Side chain by side chain: a nanobody against a DUF1934 protein

The target is a DUF1934 domain-containing protein from Paucilactobacillus. The site of interest lies mostly on beta strands, with some loops, and mixes aromatic and aliphatic side chains with polar and charged ones.

Target sequence: MAVQVKLKTTIVQDDEKQQFDFDEPGQLVQLQDIYYLRYQEGTKKIPVTFKFDTDGDIYLTRNATNRTRFQFSPNQTFETHYQSEYGLIKLAVKTLKILQEVDFKAGQGKIAIDYQLLSQNQLLGMYQIRLQFNA

The binder is a nanobody, with variable loops CDR1, CDR2 and CDR3, and it starts as: QVQLQESGGGLVQPGGSLRLSCAASGFSIRIYPMSWVRQAPGEGREWVSSIFVPTGDTYYADSVKGRFTIARDNVKNTLYLLMDSLKSDDTAVYYCARRYNLVYDPYSWGQGTQVTVSS

Residues are numbered sequentially along each chain, not by an antibody scheme. Each step makes one or more substitutions in the parent sequence, meaning the best design so far, and is compared with it. All structures and binding effects here are computed, and only experiments could confirm them.

Step 1 makes the substitution Y100D in CDR3, and predicted binding is greatly improved. The starting design cannot be placed on the target with confidence, whereas this variant can, with backbone hydrogen bonds linking D100 to the target's Q13 and Q18. A small, polar side chain may fit this polar stretch better than a bulky ring, letting the backbones meet. Y100D enters the parent sequence.

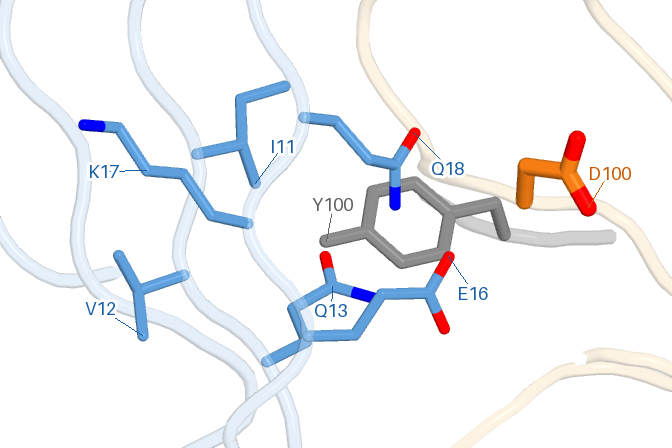
Y100D near target Q13, E16 and Q18, with the old side chain in gray, the new one in orange and target residues in blue. Each close-up shows one of several predicted models, with close polar atoms joined by dashes; some don't hold up in repeat predictions, and the text doesn't count them.

Step 2 tries R98H, also in CDR3. Predicted binding is sharply reduced. R98 forms a salt bridge with target E16, and with histidine there the nanobody has no reliable placement. Histidine is shorter and mostly uncharged at neutral pH, so it probably cannot replace that pairing. R98 stays.

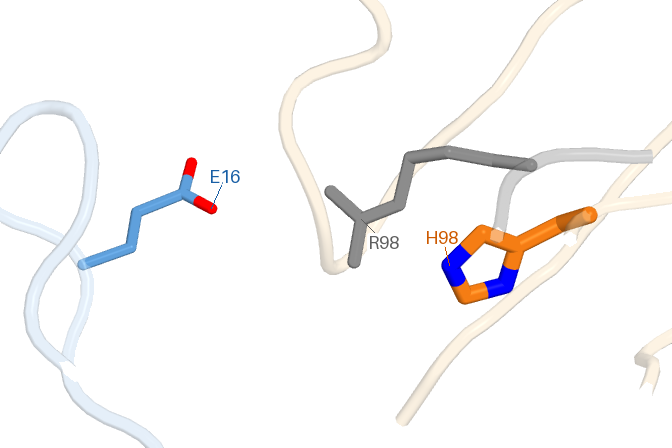
R98H beside target E16.

With L102V in CDR3, step 3 leaves predicted binding essentially unchanged. Leucine rests against target Y82 and L91, while the shorter valine only grazes these and T68, L117 and Y127. Leucine's closer fit seems to add little in this largely hydrophobic patch. The parent sequence stays as it is.

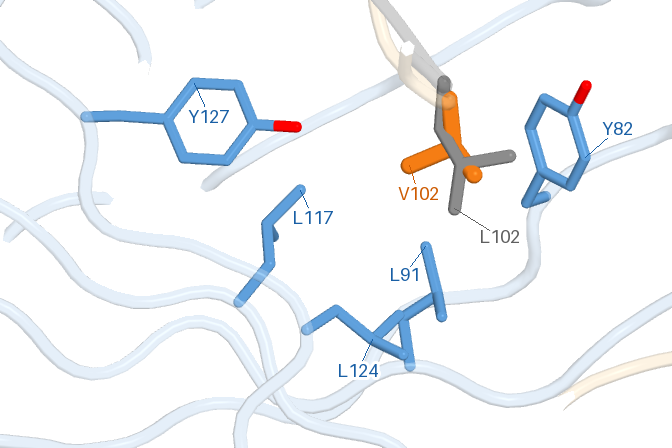
L102V among target Y82, L91, L117, L124 and Y127.

Step 4 pairs I31T in CDR1 with D100L in CDR3, and predicted binding is greatly reduced. In the parent sequence, I31 lies against target D14 and D100 has its backbone hydrogen bonds to Q13 and Q18; the variant yields no trustworthy complex. Leucine, like tyrosine, may be too bulky and hydrophobic for position 100, but I31T could contribute too. Neither is kept.

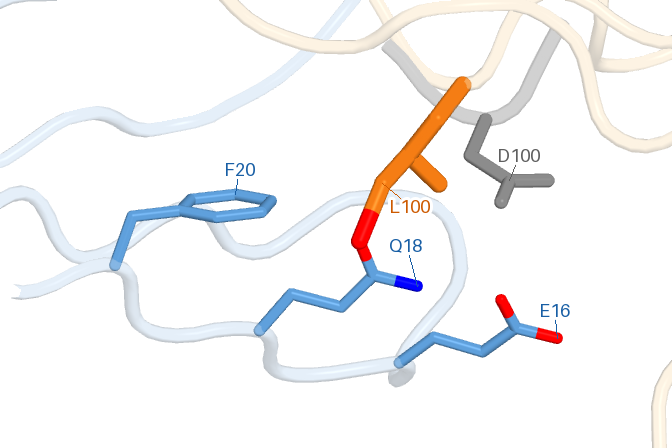
D100L near target E16, Q18 and F20.

In step 5, V53L in CDR2 makes no real difference to predicted binding. Valine just brushes target S119 and L124, and the longer leucine settles against both. The closer contact brings no evident gain, so V53 remains.

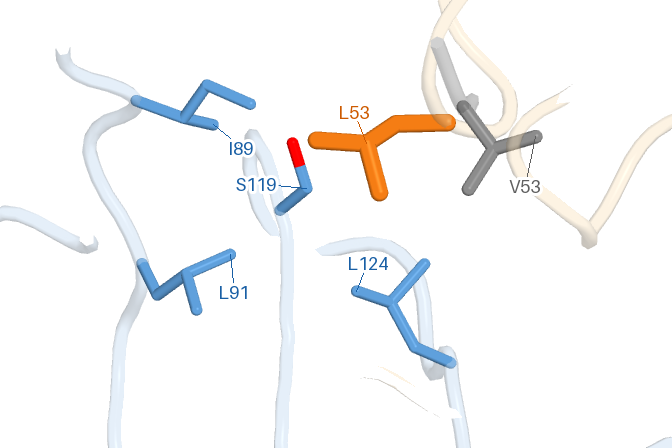
V53L with target I89, L91, S119 and L124.

Step 6 combines S28D in CDR1 and Y59V in CDR2. The result is a large reduction in predicted binding, with no dependable placement of the nanobody. Before the change, S28 has a backbone hydrogen bond to target D14, and Y59 lies against target Y86 and I89. Either an acid next to D14 or the loss of a broad aromatic surface could be responsible, and both substitutions are dropped.

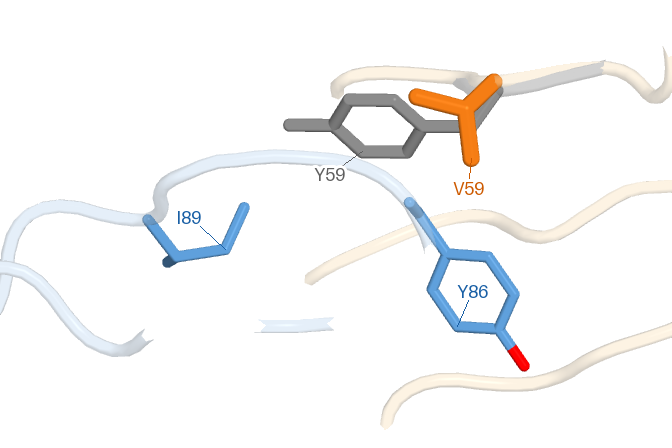
Y59V near target Y86 and I89, with the variant overlaid on the earlier design's pose.

Step 7 introduces P106T in CDR3, which improves predicted binding. Proline hardly reaches target F20, whereas threonine sits against it. That contact may account for the gain, as may freeing the backbone from proline's ring. The parent sequence now carries Y100D and P106T.

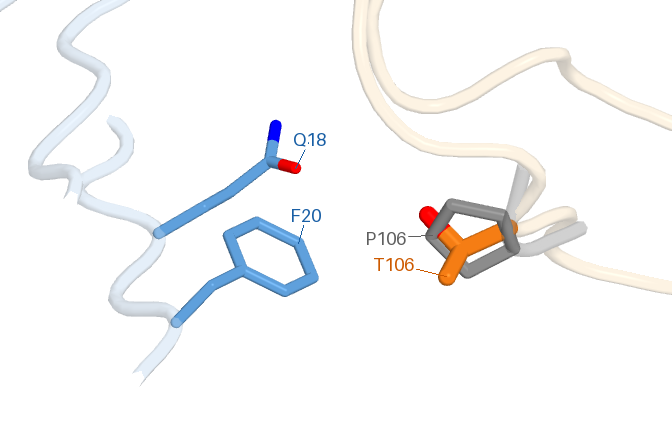
P106T beside target Q18 and F20.

After S50M in CDR2, step 8, predicted binding is about the same. Both side chains contact target Y86. Nearby, binder W47 gains contact with target E85, and binder V48 and S49 gain backbone hydrogen bonds to Y86. However, binder F52 leaves Y86, and the backbone hydrogen bonds from S28 to target D14 and from L102 to target Y82 disappear. The gains and losses may cancel, and S50 is retained.

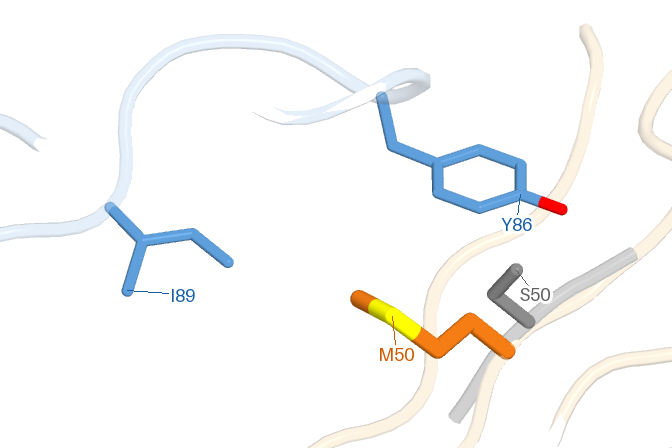
S50M next to target Y86 and I89.

Step 9 tests Y104L in CDR3, and predicted binding is reduced. The tyrosine hydrogen bonds to target T9 and spreads across T9, I11, F20, F22 and R62, while leucine reaches only F20 and F22. Elsewhere, W47 gains contact with target E85 and S28 loses its bond to target D14. Hydrophobicity alone seems a poor substitute for a wide ring with a polar tip, so Y104 stays.

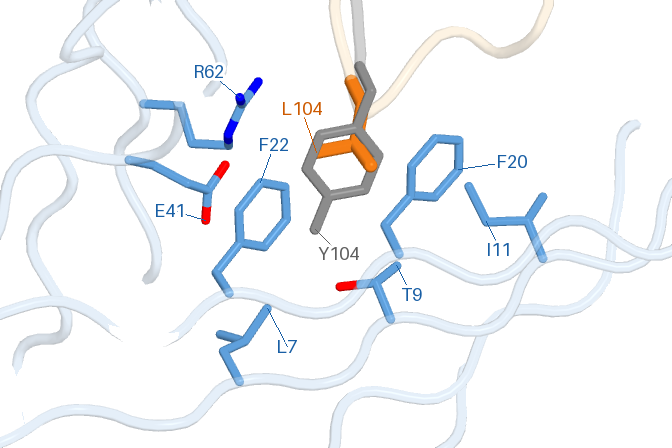
Y104L among target T9, I11, F20, F22 and R62.

Step 10 makes Y104V at the same position. This reduces predicted binding. Of the tyrosine's partners, valine keeps only target F20, and the backbone hydrogen bonds from S28 to target D14 and from L102 to target Y82 are also lost. Both aliphatic replacements suggest that this surface favors tyrosine's reach and hydrogen bonding, and the parent sequence keeps it.

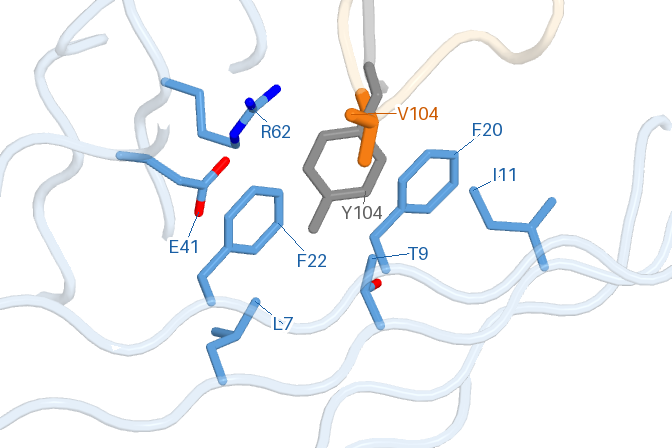
Y104V with target T9, I11, F20, F22 and R62.

Step 11 takes S28D alone, and predicted binding is effectively unchanged. The backbone hydrogen bond to target D14 survives even though the negative charges now sit close together, while binder R99 loses a salt bridge with target E85. This tolerance points to Y59V as the likelier cause of the loss in step 6, although the parent sequence has since gained P106T. S28D is not carried forward.

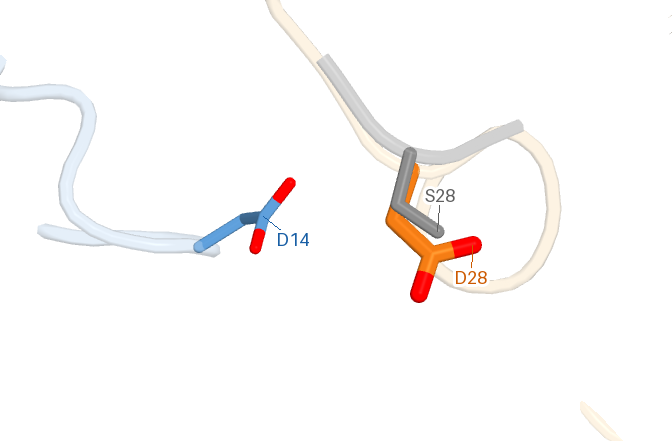
S28D beside target D14.

T106Y in CDR3, step 12, leaves predicted binding roughly where it is. Tyrosine contacts target F20 as threonine does, and S28 loses its bond to target D14. Since such different residues fare alike, reaching F20 or simply not being proline may matter more here than size. T106 remains.

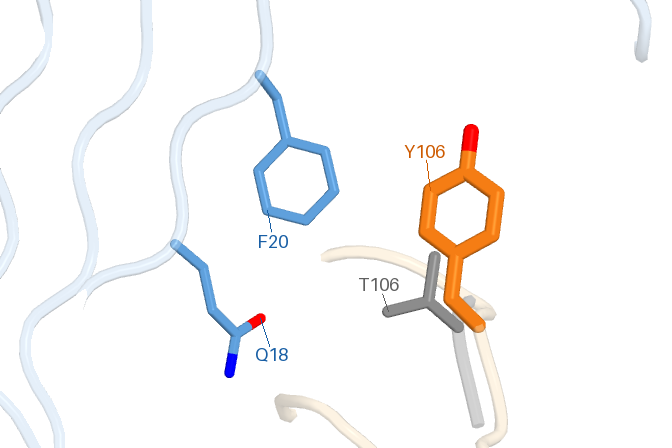
T106Y near target Q18 and F20.

Step 13 brings together P33I in CDR1 and L102F in CDR3. Predicted binding is greatly improved. Where proline only skims target Y86, isoleucine lies against target I89. Phenylalanine keeps leucine's contacts with target Y82 and L91 and extends to L117 and L124, and its backbone hydrogen bond goes to Y127 instead of Y82.

CDR1 also rearranges its contacts. R30 gains a salt bridge with target D14 and I31 meets target Q13 and L124, while S28 loses its bond to D14 and Y32 loses hydrogen bonds to target E16 and the Q13 backbone. Fuller coverage of the hydrophobic surface is a plausible explanation, but the credit cannot be divided between the substitutions. Both join the parent sequence.

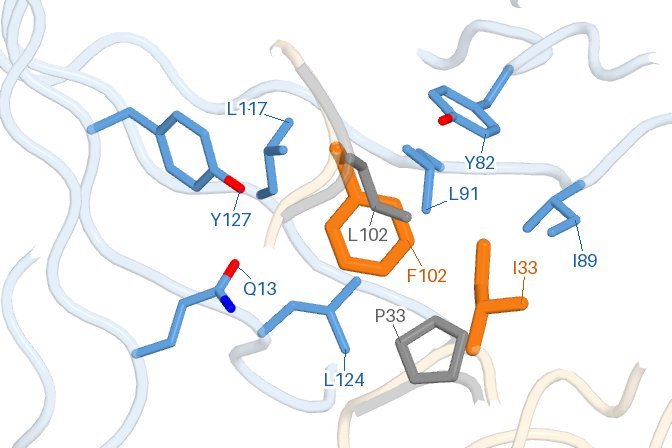
L102F and P33I with target Y82, I89, L91, L117, L124 and Y127.

In step 14, Y32Q in CDR1 and N101Q in CDR3 together reduce predicted binding. Y32 rests on target Q13, which glutamine scarcely reaches. At position 101, glutamine keeps the contact with target I11 and adds F20, but lacks asparagine's hydrogen bond to Q18. Binder Y59 also loses its hydrogen bond to the backbone of target L88. Any of these losses could matter, and neither substitution is kept.

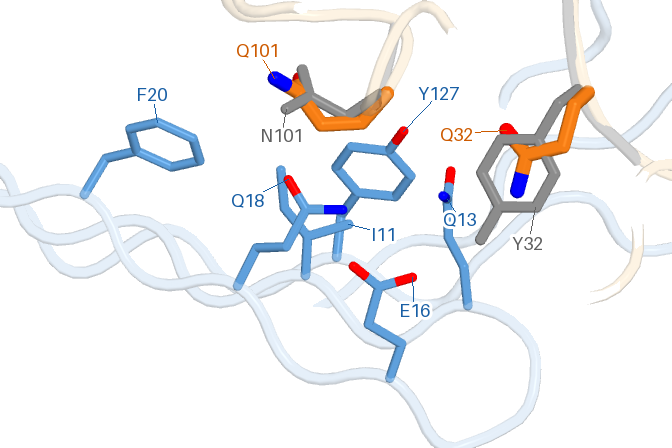
N101Q and Y32Q near target I11, Q13, Q18 and F20.

Step 15 makes I31W in CDR1 and F102I in CDR3, and predicted binding is reduced. Tryptophan trades I31's packing against target Q13 and L124 for a backbone hydrogen bond to Q13 and contact with D14. Isoleucine at 102 still meets target Y82 and L117, but gives up L91, L124 and the bond to Y127.

Around them, binder S28 and Y32 pick up interactions with target D14, and V103 with target F70, while R30's salt bridge and D100's bond to Q13 are lost. A less well filled hydrophobic patch would be consistent with step 13, though the tryptophan may be just as responsible. The parent sequence stands.

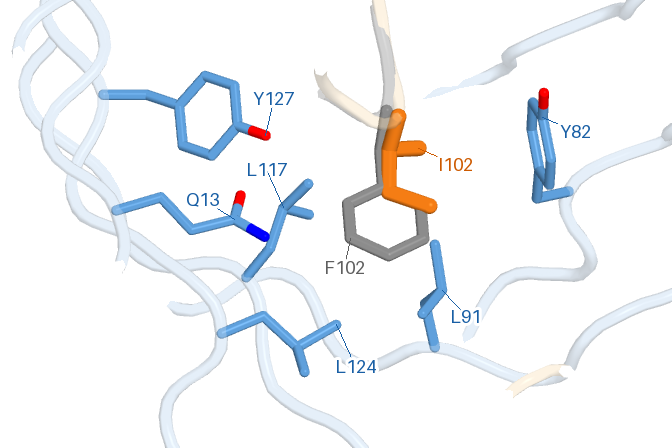
F102I among target Y82, L91, L117, L124 and Y127.

With N101F in CDR3, step 16 shows reduced predicted binding. The ring touches target I11, Q13, Q18 and F20 but cannot make asparagine's hydrogen bond to Q18. Binder S28, F102 and V103 gain interactions, while R30 loses its salt bridge, I31 leaves target Q13 and P54 leaves target L124. Both larger residues tried at 101 lose the Q18 bond, suggesting that a compact polar fit is worth more than added surface. N101 stays.

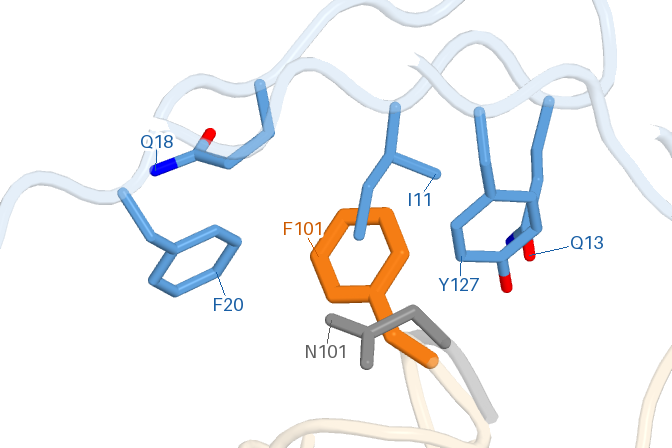
N101F beside target I11, Q13, Q18 and F20.

Step 17 tries Y107F in CDR3, with predicted binding about unchanged. Either ring makes only glancing contact with target Y86, so the hydroxyl probably does little at the interface. The parent sequence keeps Y107.

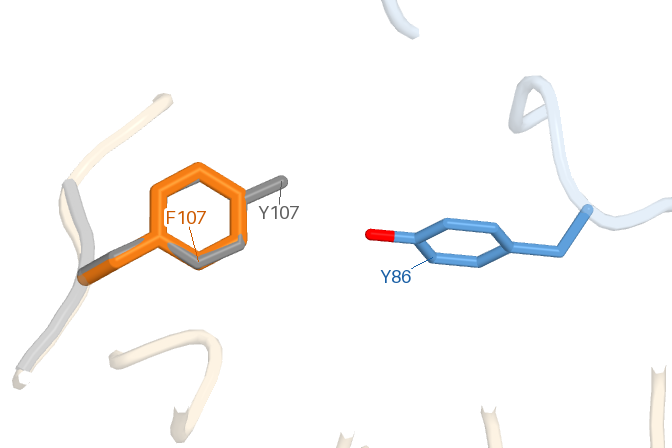
Y107F near target Y86.

The best design of the series is the one from step 13, carrying P33I, Y100D, L102F and P106T. Its predicted binding is greatly improved over the start, and its interface is modelled with confidence.

Its sequence is: QVQLQESGGGLVQPGGSLRLSCAASGFSIRIYIMSWVRQAPGEGREWVSSIFVPTGDTYYADSVKGRFTIARDNVKNTLYLLMDSLKSDDTAVYYCARRDNFVYDTYSWGQGTQVTVSS

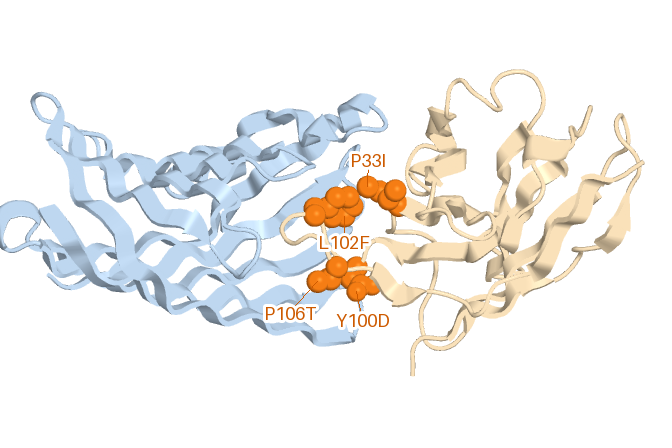
The whole final complex, with the target in pale blue, the binder in pale orange and side chains that differ from the start as orange spheres.

Against this target, the predictions favor a CDR3 that is polar in one stretch and hydrophobic in the next. The polar stretch has arginine at 98 to pair with target E16, aspartate at 100 where backbone hydrogen bonds form with Q13 and Q18, and asparagine at 101 to bond with Q18. Then come phenylalanine at 102 in the patch formed by target Y82, L91, L117 and L124, and tyrosine at 104 across T9, F20, F22 and R62. At 106, threonine and tyrosine both reach target F20 and serve about equally well.

The other loops supply support. Isoleucine at 33, favored as a pair with F102, covers target I89, R30 pairs with target D14, and tyrosine at 59 appears to matter for holding the region around target Y86. The changes tried alone at binder positions 28, 50, 53 and 107 make little difference.

The predictions argue against giving up the charge at 98, placing a bulky hydrophobic residue at 100 or 101, trading the tyrosine at 104 for an aliphatic side chain, or using proline at 106. Removing the ring at 59 or 102 also looks unfavorable, though that evidence comes from paired substitutions. Overall, they favor aromatic bulk where the target is hydrophobic, and well matched polar side chains along its strand residues Q13, E16 and Q18.